# Binding an exposed tryptophan site on glutaredoxin

This site on glutaredoxin poses a mixed chemical problem: a tryptophan and a proline offer nonpolar surface, but charged side chains lie close by. A binder has to cover the first kind of surface while accommodating the second.

Target sequence: MSAHDVTIYWRPGCGYCTSLRAALGPDGSRAQWRNIWEDLEAAEVVRGINNGNEIVPTVVIDGKGYTNPDPALVHEALLE

Starting minibinder, 92 residues: QQNNDDDNDIIFAILMYIFEQLAQEIIRYIRAAIKATDTTTKTTARATIAKLIKKAEDVLKQMKKQQGKQGQQNVQDAEEALALLKKLAAKV

Backbone model:
């Protein structure tokens, strides 16, 4: 069974991003992590989801964006 | 009763806010400087970025002096943010 396509948009210094990474533990490696400070296209994706704002963490699961989602939602997607 | 602990918590929160504002300004200037093609604009941007990084370093030093046990993660997060911003600034 294929895992969901999960991309996590983040940047250093983001407390919610640190909390999300901790909550996912080893399973977090199943997601693609894109640092919006290093990756201009990633920053554009986040702004597109968040009405022009660079709110992180923002998670895209199978093409659908979730702004600062509950870590359990992300974890379930990684394990399915 | 002394309120030194409450004053330190307030000061720490203010420093965190100032650091965050500096970090956002630094990344904004870095992105603009990378796009710029003329020498004068790039030179001015590099000077501004250097000044802002220096201010962010000073704020981070003050955060370390004001942190309690509860602030250690916030200081680590700020250190990581500043380290990346310096790395990105070097590419300008």
């Amino acid at each position: 069974m294929s895992a969901h396509d999960v991309t996590i948009y983040w940047r250093p210094g983001c407390g919610y991003c640190t909390s999300l990474r901790a909550a996912l533990g080893p399973d977090g490696s199943r997601a693609q992590w894109r640092n919006i400070w290093e990756d201009l296209e990633a920053a554009e994706v986040v702004r597109g989801i968040n009405n022009g704002n660079e709110i992180v963490p923002t998670v895209v699961i199978d093409g659908k964006g979730y702004t600062n989602p509950d870590p359990a939602l992300v974890h379930e997607a990684l394990l399915e | 009763q002394q309120n030194n602990d409450d004053d330190n918590d307030i000061i720490f929160a203010i420093l965190m806010y100032i650091f965050e504002q500096l970090a956002q300004e630094i990344i904004r200037y870095i992105r603009a400087a990378i796009k710029a093609t003329d020498t004068t604009t790039k030179t001015t941007a590099r000077a501004t970025i250097a000044k802002l990084i220096k201010k962010a370093e000073d704020v981070l030093k003050q955060m370390k002096k004001q942190q309690g046990k509860q602030g250690q993660q916030n200081v680590q997060d700020a250190e990581e943010a500043l380290a990346l911003l310096k790395k990105l600034a070097a590419k300008v």

At the start, binder helix 1 meets target Trp37 through Ala23 and Ile27, while its Arg31 reaches target Ile36, Leu40 and Glu54. Helix 3 runs past target Pro12, Gly13 and Trp37. All structures and changes in binding described here come from computation, not measurement. Each variant is built on the running best and compared with it.

## The start of helix 1

What Asp6→Pro produces is essentially unaltered predicted binding. Neither residue makes steady contact with the target, and the starting design remains the running best.

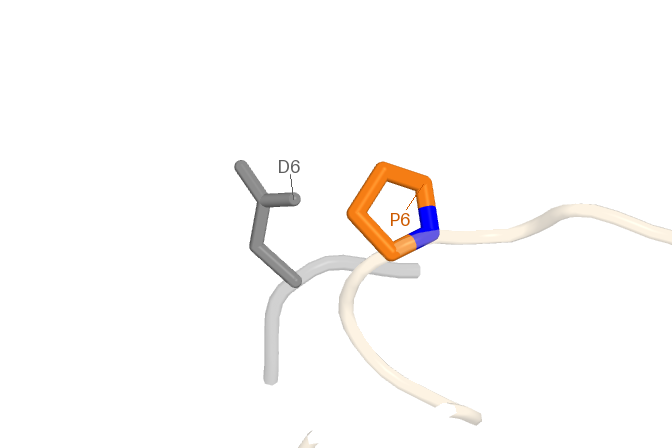
Asp6→Pro, with the old side chain gray and the new one orange; target residues, blue in these close-ups, are too distant to appear. In every panel, a dashed line is a polar contact in that particular model; the discussion ignores those that don't recur across predictions.

## Around the target's Trp37

Predicted binding improves after Leu84→Arg. The leucine lies against target Pro12, Trp37 and Glu38. Arginine keeps the first two contacts and forms a salt bridge with Glu38, plausibly suiting a spot where nonpolar surface meets charge. Binder Glu80 also settles against Pro12 and Gly13, and Leu88 against Glu38, while Ala81 leaves Pro12. This becomes the running best.

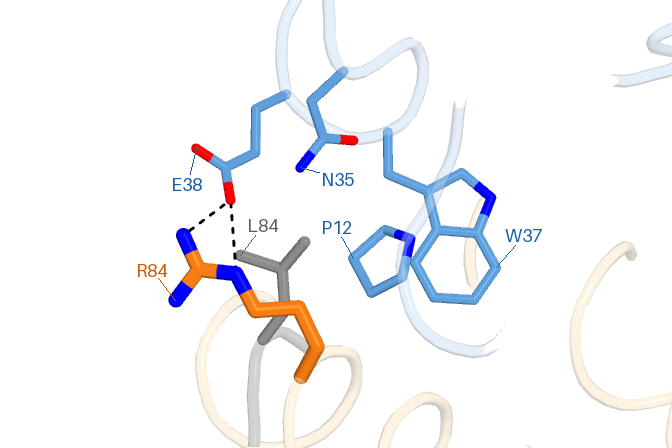
Leu84→Arg beside target Pro12, Asn35, Trp37 and Glu38.

With Ala23→Tyr included, the binder is expected to fall far below the running best. The alanine only grazes target Trp37, yet the tyrosine variant has no reliable modelled placement. A light contact evidently need not mean room for a ring.

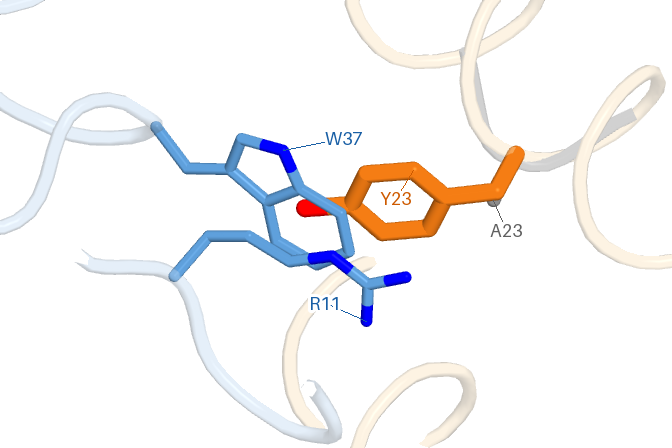
Ala23→Tyr, overlaid on the earlier design's pose, near target Arg11 and Trp37.

Ala81→Glu produces much weaker predicted binding. The alanine's methyl group rests on target Trp37, and with glutamate the complex cannot be modelled with confidence. Extra bulk, a buried charge or both may be responsible.

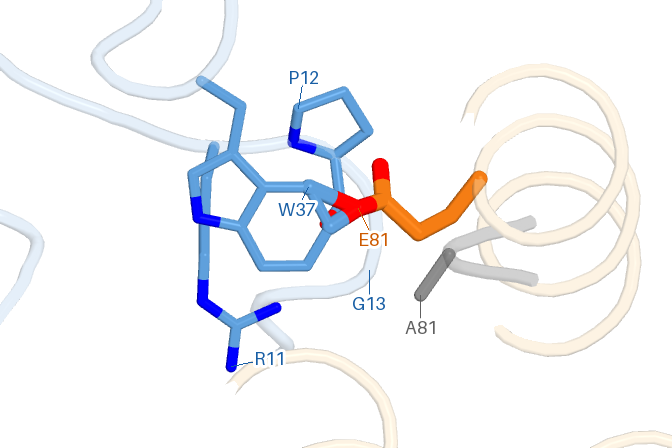
Ala81→Glu near target Arg11, Pro12, Gly13 and Trp37.

After Arg28→Asn, Thr48→Ile and Arg84→Phe together, predicted binding improves greatly. Binder positions 28 and 48 have no steady target contact before or after. Phe84 gives up the salt bridge and lies against target Pro12, Trp37 and Glu38, as suits a ring beside proline and tryptophan. Binder Gln24 gains a hydrogen bond to target Glu54, while Leu88 loses touch with Glu38. No single edit can be credited, and all three pass into the new running best.

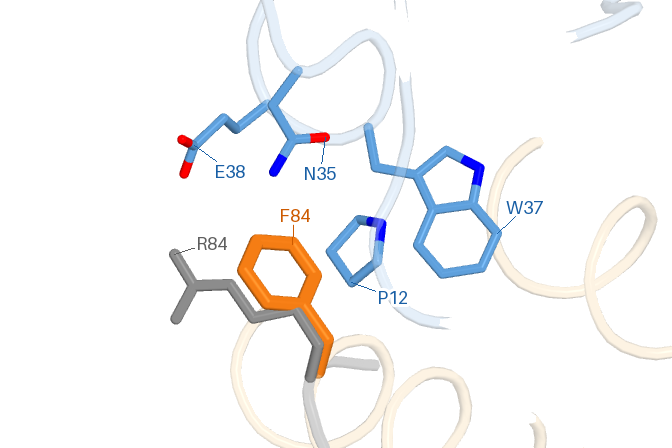
Arg84→Phe beside target Pro12, Asn35, Trp37 and Glu38.

A binder carrying Ile27→Val, Asp77→Tyr and Ala81→Phe is predicted to underperform the running best by a wide margin. The original residues touch target Trp37, Gly13 and Trp37 respectively, and the variant finds no dependable docking position. Crowding by the new rings is plausible, but the edits cannot be separated.

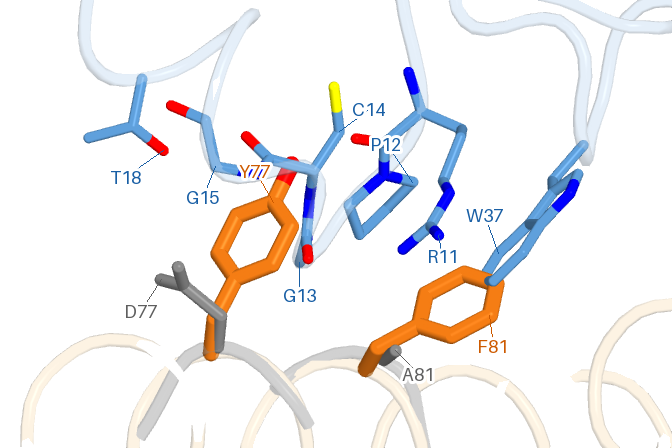
Ala81→Phe and Asp77→Tyr, overlaid on the earlier design's pose, near target Arg11, Pro12, Gly13, Thr18 and Trp37.

## The Glu54 side and the helix 3 contacts

What Ile27→Lys, Arg31→Lys and Asp77→Gln produce is far weaker modelled binding. Binder Arg31 hydrogen-bonds to the backbone of target Ile36, rests on Leu40 and pairs with Glu54, despite the like charge of nearby Arg47. Lys31 keeps only that unfavorable neighbor. Lys27 stays on Trp37 and pairs with Glu54, and Gln77 stays on Gly13. The binder's Gln24 hydrogen bond and Glu80 contact with Pro12 disappear, so the new salt bridge comes amid several losses.

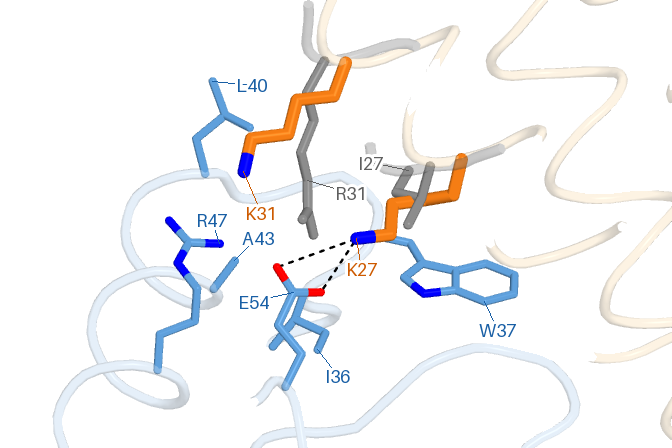
Arg31→Lys and Ile27→Lys near target Ile36, Trp37, Leu40, Arg47 and Glu54.

Predicted binding deteriorates after Ile27→Arg, Glu80→Gln and Leu88→Ala. Arg27 keeps target Trp37 and adds bonds to Glu54 and the Ile36 backbone. Binder Arg31, however, leaves Ile36 and Leu40 for Glu44 and Arg47, and Gln24 loses its hydrogen bond. Gln80 only brushes Pro12 and Gly13, and Ala88 no longer reaches Trp37. New salt bridges, including one from binder Lys35 to target Glu44, apparently fail to repay these losses.

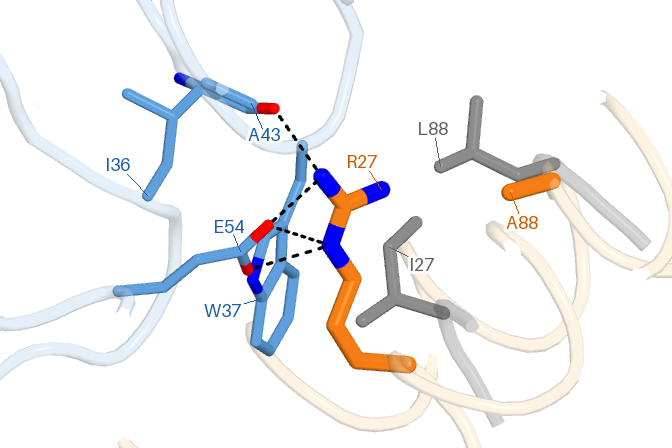
Ile27→Arg and Leu88→Ala near target Ile36, Trp37, Ala43 and Glu54.

As long as Gln24→Glu, Asp77→Pro and Phe84→Leu are included, the binder is expected to trail far behind the running best. Glu24 loses target Glu54, perhaps through repulsion between the acids. Pro77 scarcely meets Gly13, and binder Glu80 loses Pro12 and Gly13, although Ala81 regains Pro12. Leu84 touches the same residues as phenylalanine, so the contacts leave its share unclear.

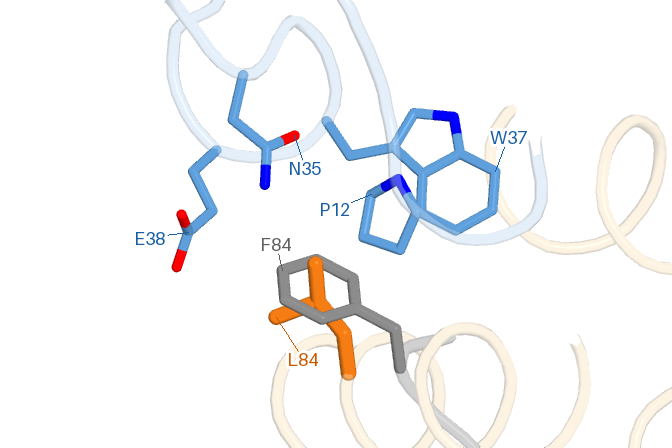
Phe84→Leu beside target Pro12, Asn35, Trp37 and Glu38.

Arg31→Tyr produces weaker predicted binding. Tyrosine preserves the contacts with target Leu40 and the Ile36 backbone, and removes the like charge beside Arg47. At Glu54, though, packing and a hydrogen bond replace the salt bridge, suggesting that the charge pair is worth its awkward neighbor.

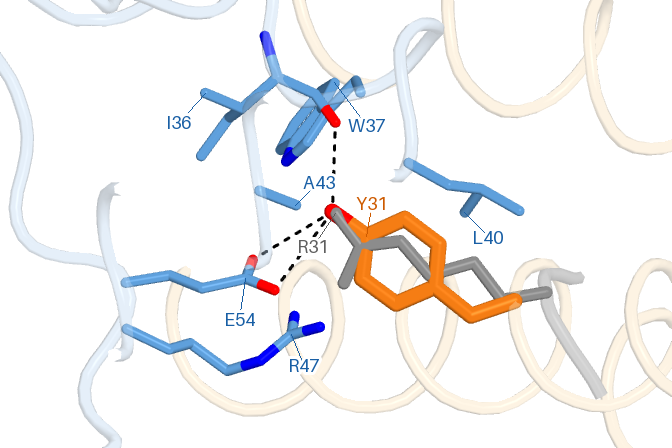
Arg31→Tyr near target Ile36, Leu40, Arg47 and Glu54.

Modelled binding declines after Gln24→Tyr. Glutamine lies against target Glu54 and hydrogen-bonds to it, whereas tyrosine makes no lasting contact. The flexible amide probably reaches the acid in a way the rigid ring cannot.

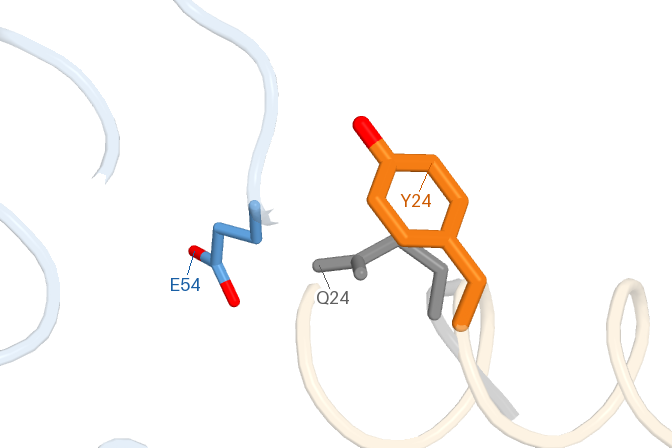
Gln24→Tyr near target Glu54.

With Glu80→Pro, the binder is predicted to underperform the running best. Glutamate lies along target Pro12 and Gly13, which proline hardly reaches. Proline also lacks a backbone NH and may disturb helix 3.

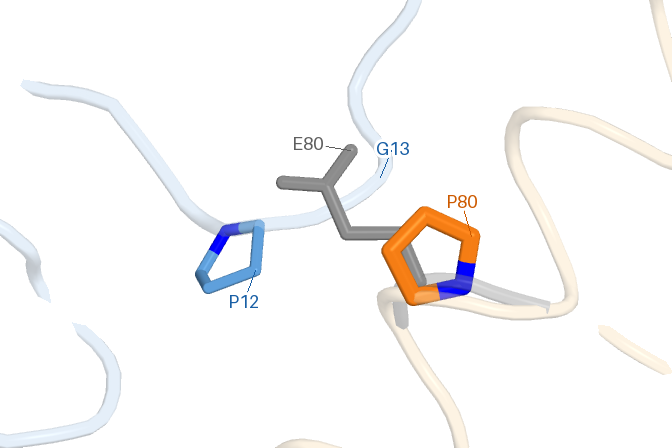
Glu80→Pro near target Pro12 and Gly13.

## Binder positions 31, 77 and 81

What Arg31→Gln produces is weaker computed binding. Glutamine still rests on target Leu40, but the shorter, neutral side chain loses both the Ile36 hydrogen bond and the Glu54 salt bridge.

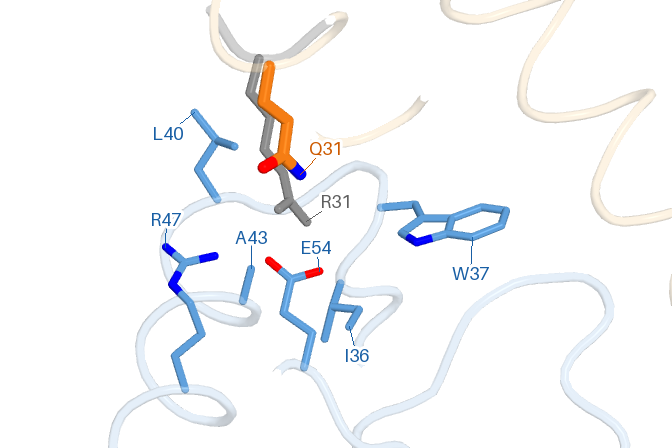
Arg31→Gln near target Ile36, Leu40, Arg47 and Glu54.

Predicted binding deteriorates sharply after Arg31→Lys alone. Lysine keeps the salt bridge to target Glu54 and stays near Arg47, but loses Ile36 and Leu40. Binder Gln24 also loses its hydrogen bond, while Asp77 gains one to target Thr18. Charge alone seems insufficient: tyrosine and glutamine, which retain Leu40 and put no charge near Arg47, cost less.

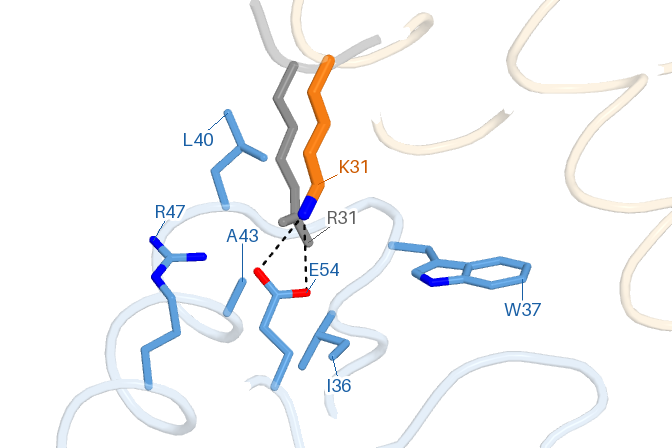
Arg31→Lys near target Ile36, Leu40, Arg47 and Glu54.

A binder with Arg31→Tyr, Asp77→Ser and Ala81→Ser is expected to lag behind the running best. Tyr31 again trades the salt bridge for a hydrogen bond, and Ser77 stays on target Gly13. Ser81 keeps Trp37 and adds hydrogen bonds to Arg11 and the Pro12 backbone. The setback resembles that of Tyr31 alone, so the serines appear to fit without rescuing it.

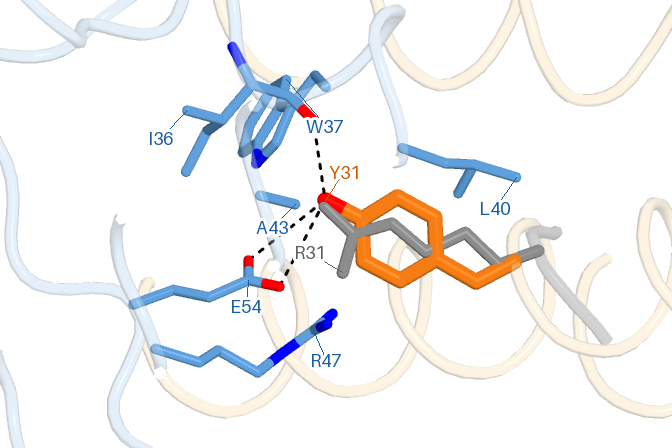
Arg31→Tyr near target Ile36, Trp37, Leu40, Ala43, Arg47 and Glu54.

Ala81→Leu produces much weaker predicted binding. The alanine's contact with target Trp37 gives way to a complex with no trustworthy placement. Since nonpolar leucine fares like glutamate, while the serine variant still docks, size is the likely limit.

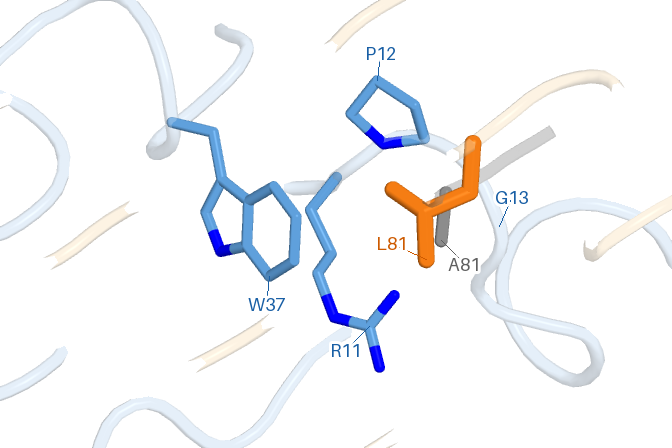
Ala81→Leu near target Arg11, Pro12, Gly13 and Trp37.

## What the target asks of a binder

The best design overall carries Arg28→Asn, Thr48→Ile and Leu84→Phe. Its interface is modelled with confidence, and its predicted binding is far better than the start's.

Final sequence: QQNNDDDNDIIFAILMYIFEQLAQEIINYIRAAIKATDTTTKTTARAIIAKLIKKAEDVLKQMKKQQGKQGQQNVQDAEEALAFLKKLAAKV

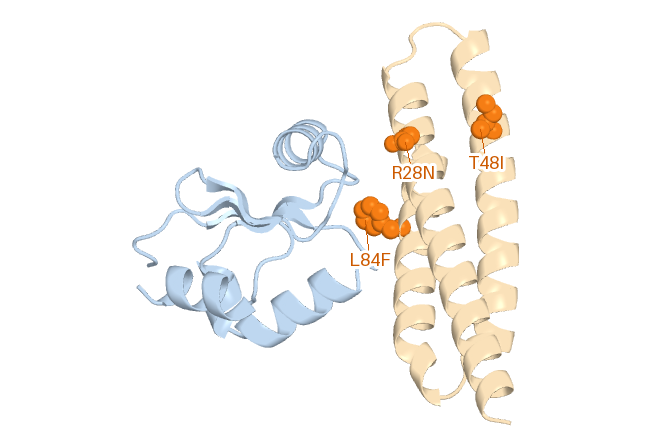
The final complex, with the target pale blue, the binder pale orange and side chains that differ from the start as orange spheres.

The predictions favor a close nonpolar fit around target Trp37, supplied by binder Ala23, Ile27, Ala81, Phe84, Leu85 and Leu88. Positions 23 and 81 appear to need small side chains. Position 84 has room for a large one spanning target Pro12, Trp37 and Glu38, although phenylalanine's advantage appears only alongside other edits.

At the edges, the predictions favor binder Arg31, which combines a backbone hydrogen bond, packing and a salt bridge. They also favor Gln24 against target Glu54 and Glu80 along Pro12 and Gly13. They discourage bulk at 23 or 81, tyrosine at 24, proline at 80, lysine even as a like-charged substitute at 31, and new salt bridges that come at the expense of existing contacts.